The target is a 3'-5' exonuclease from Bacteroidota.

Target sequence: MFEESITKEALAELPLHAFDGKIVLVDRIDQLEAAVNYLKKQDILGFDTETKPSFKRGQVNKVALLQLSTSEKAFIFRINKLGLPDELKAILADPEIGKIGVAIRDDIKALQKINRFVPSGFVELQDEVKEYGIQDFSLKKITGIVLGFRISKSQRLSNWEAEHLTDAQLSYAATDAWVSCEIFNSLTTAQS

Starting binder: VNEFDDDDPDDDDELLVDFIAFYLEEARAQGADVDSPAVQAQAIKLGKEYVERRRERRERRRR

The two are predicted to dock like this:
Amino acid sequence: MFEESITKEALAELPLHAFDGKIVLVDRIDQLEAAVNYLKKQDILGFDTETKPSFKRGQVNKVALLQLSTSEKAFIFRINKLGLPDELKAILADPEIGKIGVAIRDDIKALQKINRFVPSGFVELQDEVKEYGIQDFSLKKITGIVLGFRISKSQRLSNWEAEHLTDAQLSYAATDAWVSCEIFNSLTTAQS
Amino acid sequence: VNEFDDDDPDDDDELLVDFIAFYLEEARAQGADVDSPAVQAQAIKLGKEYVERRRERRERRRR
């Protein structure tokens, strides 16, 4: 059974974890086939996006990153360089591949502004966790409650459109997608 | 996560500090004198507006 909620103080006491598997940065079209061939075979993917923050009310930058992750590999697609090619749209539209994330409606809409697709197979963790008595809905708090560790927020407001992403940016982006996958796996295992 | 995915009111104070730091780093990259009072004041103003936009979004979702 999971705790209903976690305080900021309790969360801060948990050990800090980051994804320690393979991070695959995809910023060229010739890398796409290998990434898609791996991802399309999976039943469940952690899903997230990153967007450079805007300084003005009403101004919204286009999505810079799409992350799709398993427990072993996290793929970071630079959408600001690739667009949203048909091979990626096919994964996002495939009802047989679960894409698991938090607050995904906004992520989906942002991706649809790049290139239109019909989303299928998406799972909103904010809804799923309610089935387990959880009443905290940020990714970081859900991670603490379900997985027992905390994750960094240090890169949440950074330039995701930078020519070269730093190791810290890559680790942050990969970790957010990865924990979405791990949360879903943990929830479904807990159900007996 | 994008700028609204991990919206938690417990974070608003840290979010303001983080936004100011982000704004100043971007301003420096574009050649601004980030130590000037005008740049500092703009960073604070925009940071407060950013946190308020997040607060307004939370209220709209509650309906």
């Amino acid at each position: 059974m999971f705790e209903e909620s976690i305080t900021k103080e309790a969360l801060a006491e948990l050990p800090l974890h980051a994804f320690d598997g393979k991070i695959v940065l995809v910023d060229r079209i010739d890398q796409l086939e290998a990434a898609v061939n791996y991802l399309k075979k999976q039943d469940i993917l952690g899903f997230d996006t990153e967007t450079k923050p805007s300084f003005k009310r009403g101004q919204v930058n286009k999505v810079a990153l799409l992350q799709l992750s398993t427990s072993e590999k996290a793929f970071i697609f630079r959408i600001n360089k690739l667009g949203l090619p048909d091979e990626l749209k096919a994964i996002l539209a495939d009802p047989e591949i679960g894409k698991i994330g938090v607050a995904i409606r906004d992520d989906i809409k942002a991706l649809q502004k790049i290139n239109r697709f019909v989303p299928s197979g998406f799972v909103e963790l904010q809804d799923e966790v309610k089935e387990y008595g959880i009443q905290d809905f940020s990714l970081k708090k859900i991670t603490g409650i379900v997985l027992g560790f905390r994750i960094s927020k240090s890169q949440r407001l950074s330039n995701w459109e930078a020519e070269h992403l730093t190791d810290a940016q890559l680790s942050y982006a990969a970790t957010d997608a990865w924990v979405s996958c791990e949360i879903f796996n943990s929830l479904t295992t807990a159900q007996s | 996560v994008n700028e609204f995915d991990d919206d938690d009111p417990d974070d608003d104070d840290e979010l303001l500090v983080d936004f100011i730091a982000f704004y100043l780093e971007e301003a420096r990259a574009q050649g601004a004198d980030v130590d000037s009072p005008a740049v500092q004041a703009q960073a604070i103003k925009l940071g407060k507006e950013y946190v308020e936009r997040r607060r307004e979004r939370r209220e709209r979702r509650r309906r």

All structures and outcomes here are computed, so every change in binding is a prediction and not a measurement.

The first step is V1→T + D5→N + L15→I. In the binder's opening loop, V1 hydrogen bonds through its backbone to the target's D48, E50 and D176, while D5 sits close to the like charges of D48 and D107. L15, in the first helix, rests against target L157.

The modelled interaction gets stronger, and this variant becomes the current lead. T1 holds no steady contact, but N5 hydrogen bonds to D107, a partner that binder N2 loses. I15 touches both R156 and L157, and binder E14 gains a salt bridge to R156. Removing a negative charge from an acidic neighbourhood is a plausible reason for the gain, though the substitutions cannot be credited separately.

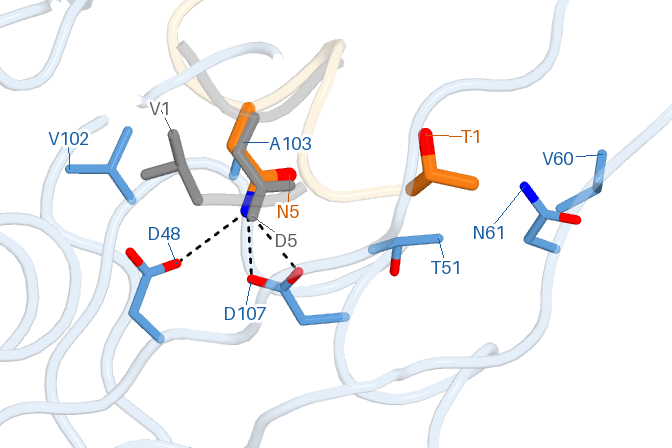
V1→T and D5→N near target D48 and D107, with the old binder laid onto the new pose, old side chains in gray, new ones in orange and target residues in blue. Here and below, any dashes link polar atoms that lie close in one sampled model; some don't hold up in repeat predictions, and the text doesn't count them.

Next comes E14→R + E56→W + R61→Q. E14 forms salt bridges with the target's K153 and R156. In the binder's second helix, E56 pairs with target R57, and R61 has no steady partner.

This combination is predicted to weaken binding and is dropped. R14 only grazes R156, neither W56 nor Q61 settles on the target, and binder D10 and R53 lose contacts too. A likely cost is putting a positive charge where an acid faced basic side chains.

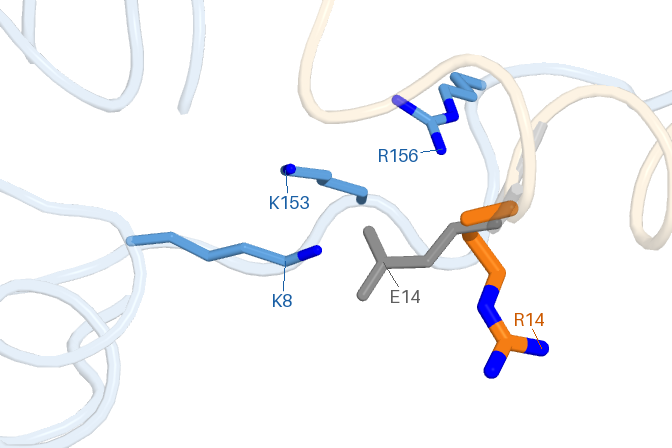
E14→R with target K8, K153 and R156.

D10→Y + E14→K + F22→R changes the first helix. D10 has a backbone hydrogen bond to target K8 and a salt bridge to K141, and E14 pairs with K153 and R156. The ring of F22 lies among the target's K52, P53, F55, L157, S158 and N159.

The modelled interaction gets much weaker, so the current lead stays. The variant has no reliable pose from which to read new contacts. Losing two acids and a well-surrounded ring, while adding positive charge beside a basic surface, could all contribute.

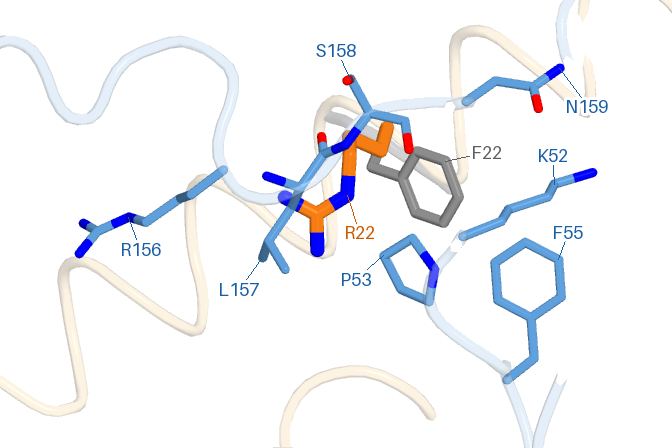
F22→R near target K52, P53, F55 and L157, with the variant laid onto the earlier design's pose.

The following step is E14→K + F19→Y + E56→N. Alongside the two salt-bridging glutamates, it alters F19, which sits in the first helix against target F55 and L157.

Predicted binding weakens, and nothing is kept. K14 lies near the like charge of R156, and N56 has no steady contact. Y19 stays on F55 and hydrogen bonds to the backbone of S54, but leaves L157. Binder N2 and D6 gain polar contacts while D10 and R53 lose some. Repulsion at position 14 and reduced nonpolar contact at 19 are both reasonable suspects.

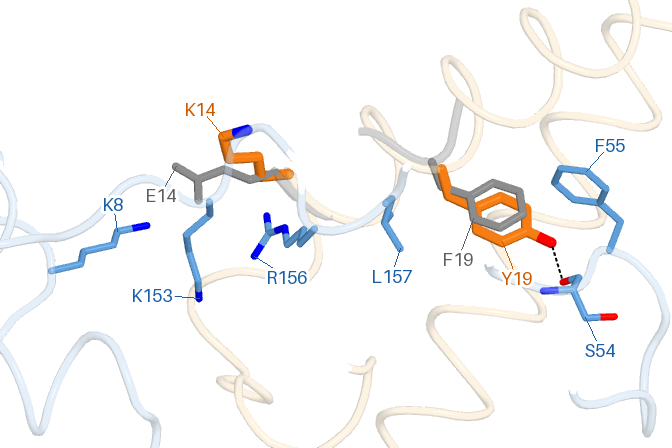
F19→Y and E14→K with target S54, F55, K153, R156 and L157.

In E14→D + R57→K + R61→S, the old residues are E14, bridging to K153 and R156, the binder's R57, bridging to target D106, and the unpartnered R61.

The modelled interaction is essentially unchanged, and the current lead is retained. The shorter D14 pairs with target K8 instead, K57 keeps the bridge to D106, and S61 stays free. Preserving the charges at 14 and 57 seems to let each find a suitable partner.

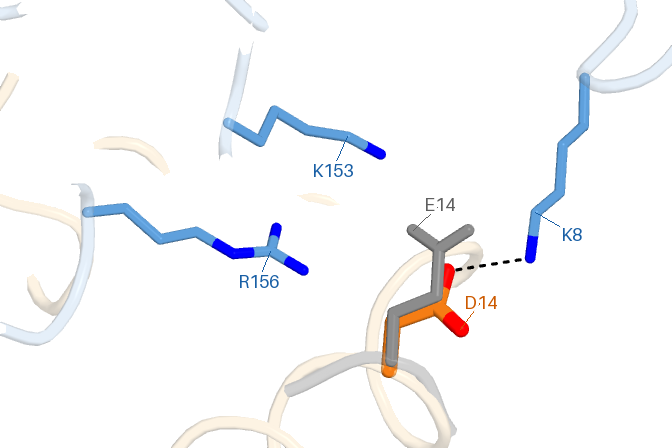
E14→D with target K8, K153 and R156.

E56→D, on its own, shortens the binder acid that pairs with target R57.

Predicted binding stays about level, so E56 remains. D56 makes no steady contact, while binder N2 regains its hydrogen bond to D107. The salt bridge at 56 appears to be worth little, or is easily compensated.

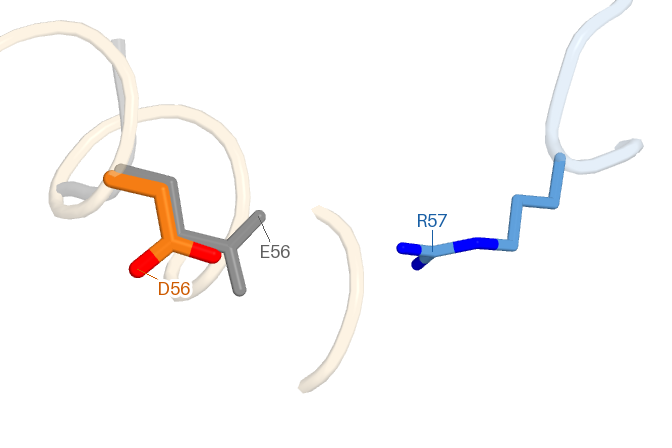
E56→D with target R57.

F22→G removes the binder ring that lies between the target's K52, P53 and F55 on one side and L157, S158 and N159 on the other.

With this substitution the modelled interaction gets weaker, and F22 is kept. G22 hardly reaches F55, and binder I15 comes away from L157. New hydrogen bonds from T1 to target Y172 and from N2 to D107 do not make up the difference. The ring probably matters for filling the space between these loops, although glycine may also loosen the helix.

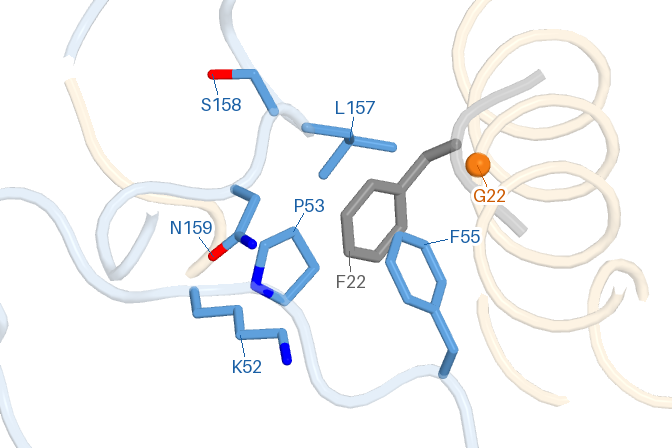
F22→G with target K52, P53, F55, L157, S158 and N159.

Then comes I15→E + F22→Q + E26→N, all in the first helix. I15 rests on target R156 and L157, F22 sits between the same two loops as before, and E26 pairs with K52 while touching F55.

Binding is predicted to weaken sharply, and the variant is set aside. No dependable pose emerges. Making two hydrophobic residues polar probably undermines the face that meets F55 and L157, and asparagine at 26 cannot form a salt bridge.

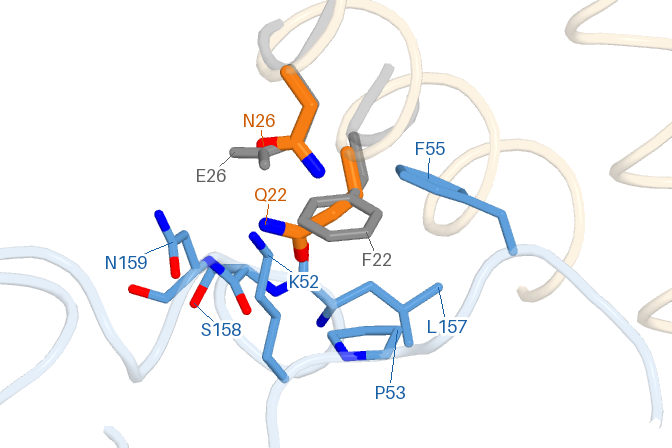
F22→Q and E26→N near target K52, P53 and F55, with the variant laid onto the earlier design's pose.

E3→P acts on the binder's opening loop, where E3 lies against the target's P53 and L157.

The substitution is predicted to strengthen binding and joins the current lead. P3 rests on R156 and L157. Nearby, T1 gains hydrogen bonds to target Y172 and D176, while N5 loses its bond to D107. Proline offers a nonpolar ring to L157 and restricts the backbone, which may help hold the start of the chain in place. With only one substitution, the gain can be assigned to this position.

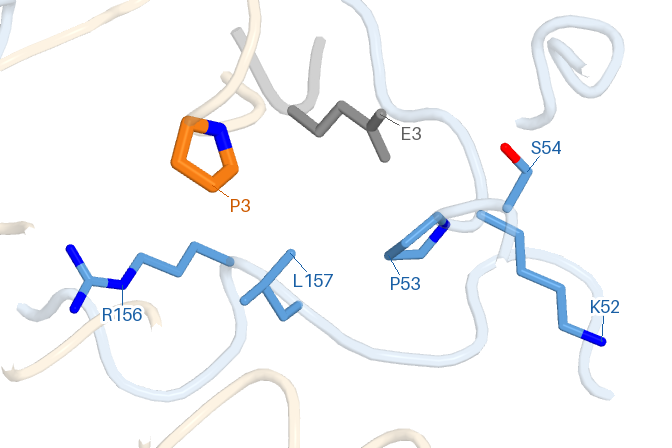
E3→P with target P53, R156 and L157.

The next step combines D6→E + E14→M + E56→R. In the current lead, D6 touches target L139 and hydrogen bonds to its backbone, E14 pairs with K153, and E56 pairs with target R57.

The modelled interaction weakens, and these are not carried forward. E6 keeps the hydrogen bond and also reaches V102 and S138, but binder D8 loses its hold on K140. M14 only brushes R156, and R56 finds no steady partner. The lost salt bridges probably outweigh the extra contact at 6.

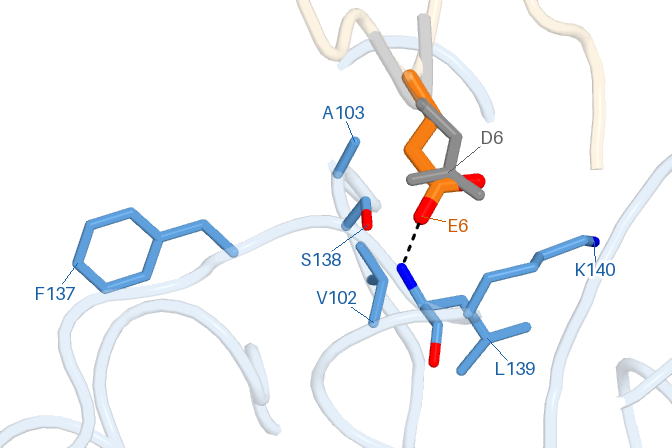
D6→E with target V102, S138, L139 and K140.

E14→K + Y23→Q + E56→D replaces the acids paired with target K153 and R57, along with Y23, a first-helix ring resting on target F55.

Here the modelled interaction gets far weaker, leaving the current lead in place. K14 scarcely touches R156, Q23 still lies against F55, and D56 has no steady contact. Since E56→D alone was neutral earlier, suspicion falls on the reversed charge and the lost aromatic ring. The contacts do not explain the size of the drop.

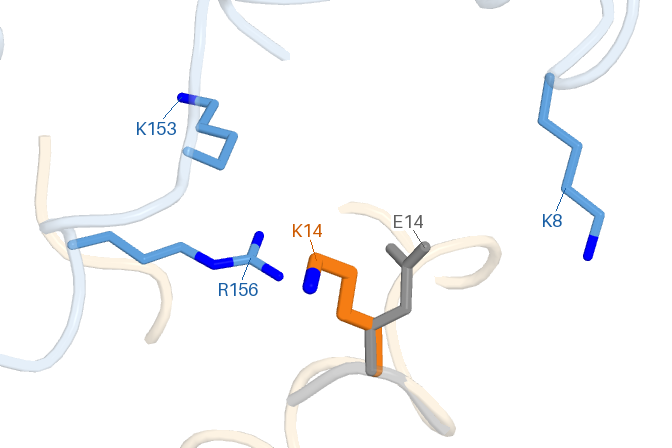
E14→K with target K8, K153 and R156.

In D18→E + F19→M + L46→V, the binder's D18 starts out bridging to target R156, and F19 lies on F55 and L157. L46, in the second helix, only just reaches F55.

The modelled interaction gets stronger, and all three substitutions enter the current lead. E18 keeps the salt bridge, M19 adds P53 to its neighbours, and V46 now sits against F55, though binder D10 stops packing against K8. Flexible methionine and the smaller valine may let the helices settle better around F55, but none of the three is tested alone.

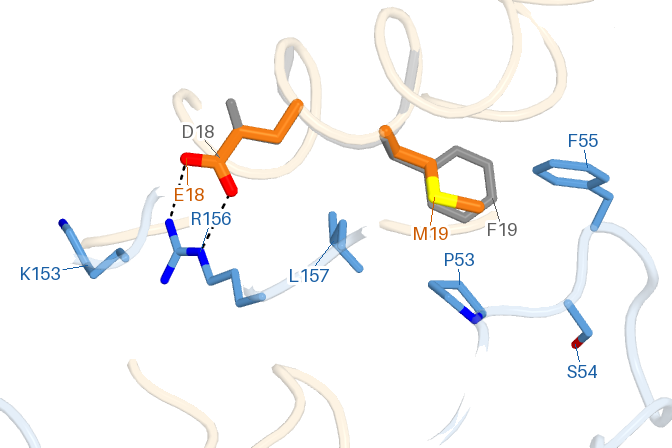
F19→M and D18→E with target P53, F55, R156 and L157.

E14→D + Q30→A + R62→K alters the acid paired with target K153 and R156, plus two binder residues with no steady contact, Q30 in the first helix and R62 in the tail.

There is no real change in predicted binding, and the set is not adopted. D14 again turns to target K8, while A30 and K62 remain unengaged. One salt-bridge arrangement seems to stand in for another.

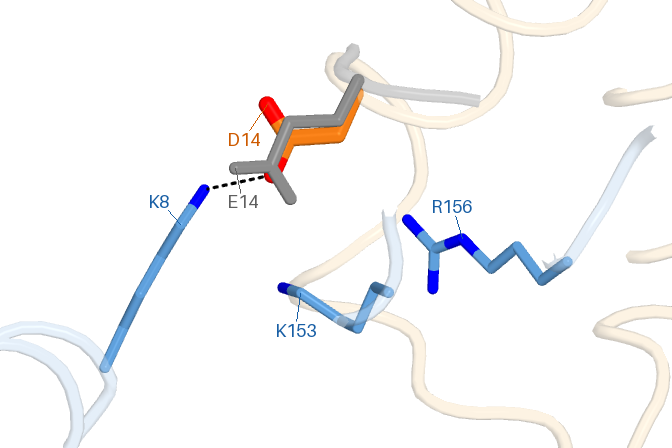
E14→D, from the three-substitution variant, with target K8, K153 and R156.

E14→D is then made alone, shortening the binder side chain that reaches K153 and R156.

The modelled interaction holds steady, and E14 stays. D14 pairs with target K8 once more, which suggests that negative charge matters more here than the particular partner.

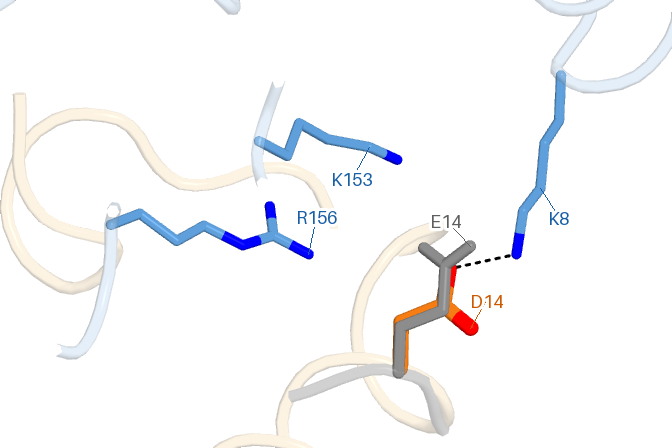
E14→D as a single substitution, with target K8, K153 and R156.

Q30→A trims a first-helix side chain that has no steady contact with the target.

Predicted binding is much the same, and Q30 is retained. A30 makes no steady contact either, as expected for a position outside the interface.

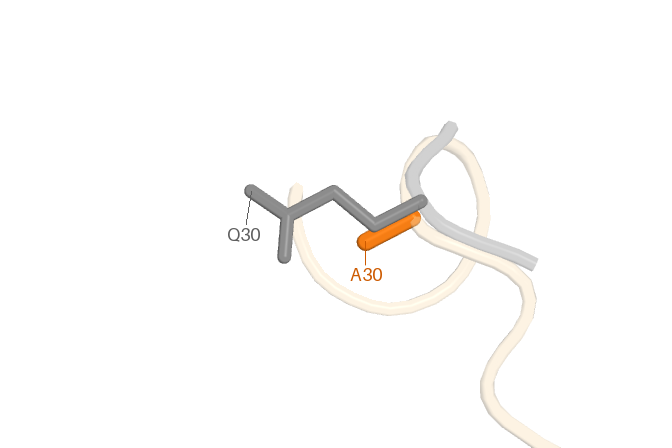
Q30→A, with no target residue close enough to be drawn.

The best design overall carries V1→T + E3→P + D5→N + L15→I + D18→E + F19→M + L46→V. Its modelled interaction is far stronger than that of the starting binder, and its interface is predicted with confidence.

Final binder: TNPFNDDDPDDDDEILVEMIAFYLEEARAQGADVDSPAVQAQAIKVGKEYVERRRERRERRRR

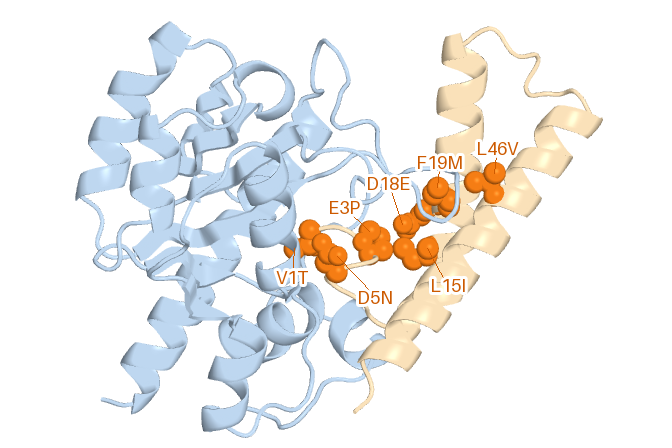
The whole final complex, with the target in pale blue, the binder in pale orange and side chains that differ from the start as orange spheres.

The predictions favor a hydrophobic face against the target's P53, F55 and L157. The binder's F22 has the clearest support and should stay large and nonpolar. Around it, I15, M19, Y23, V46 and Y50 cover the same patch, and proline is preferred to glutamate at 3.

Beside this face, the predictions favor acids against the target's basic residues. Binder D8, D10, D11, E14 and E18 meet K140, K141, K153 and R156, and E26 meets K52. Position 14 accepts glutamate or aspartate, whereas every variant without an acid there is predicted to bind more weakly, although each also carries other substitutions.

The target's acidic region calls for different chemistry. Binder T1 hydrogen bonds to D48, E50, Y172 and D176, neutral N5 lies against D106, and a basic residue at binder position 57 pairs with D106. Positions 30, 61 and 62 tolerate the changes tried, as does shortening the acid at 56. What the predictions suggest avoiding is positive charge at 14, small or polar residues at 22 and, more tentatively, an acid at 5 or the loss of the ring at 23.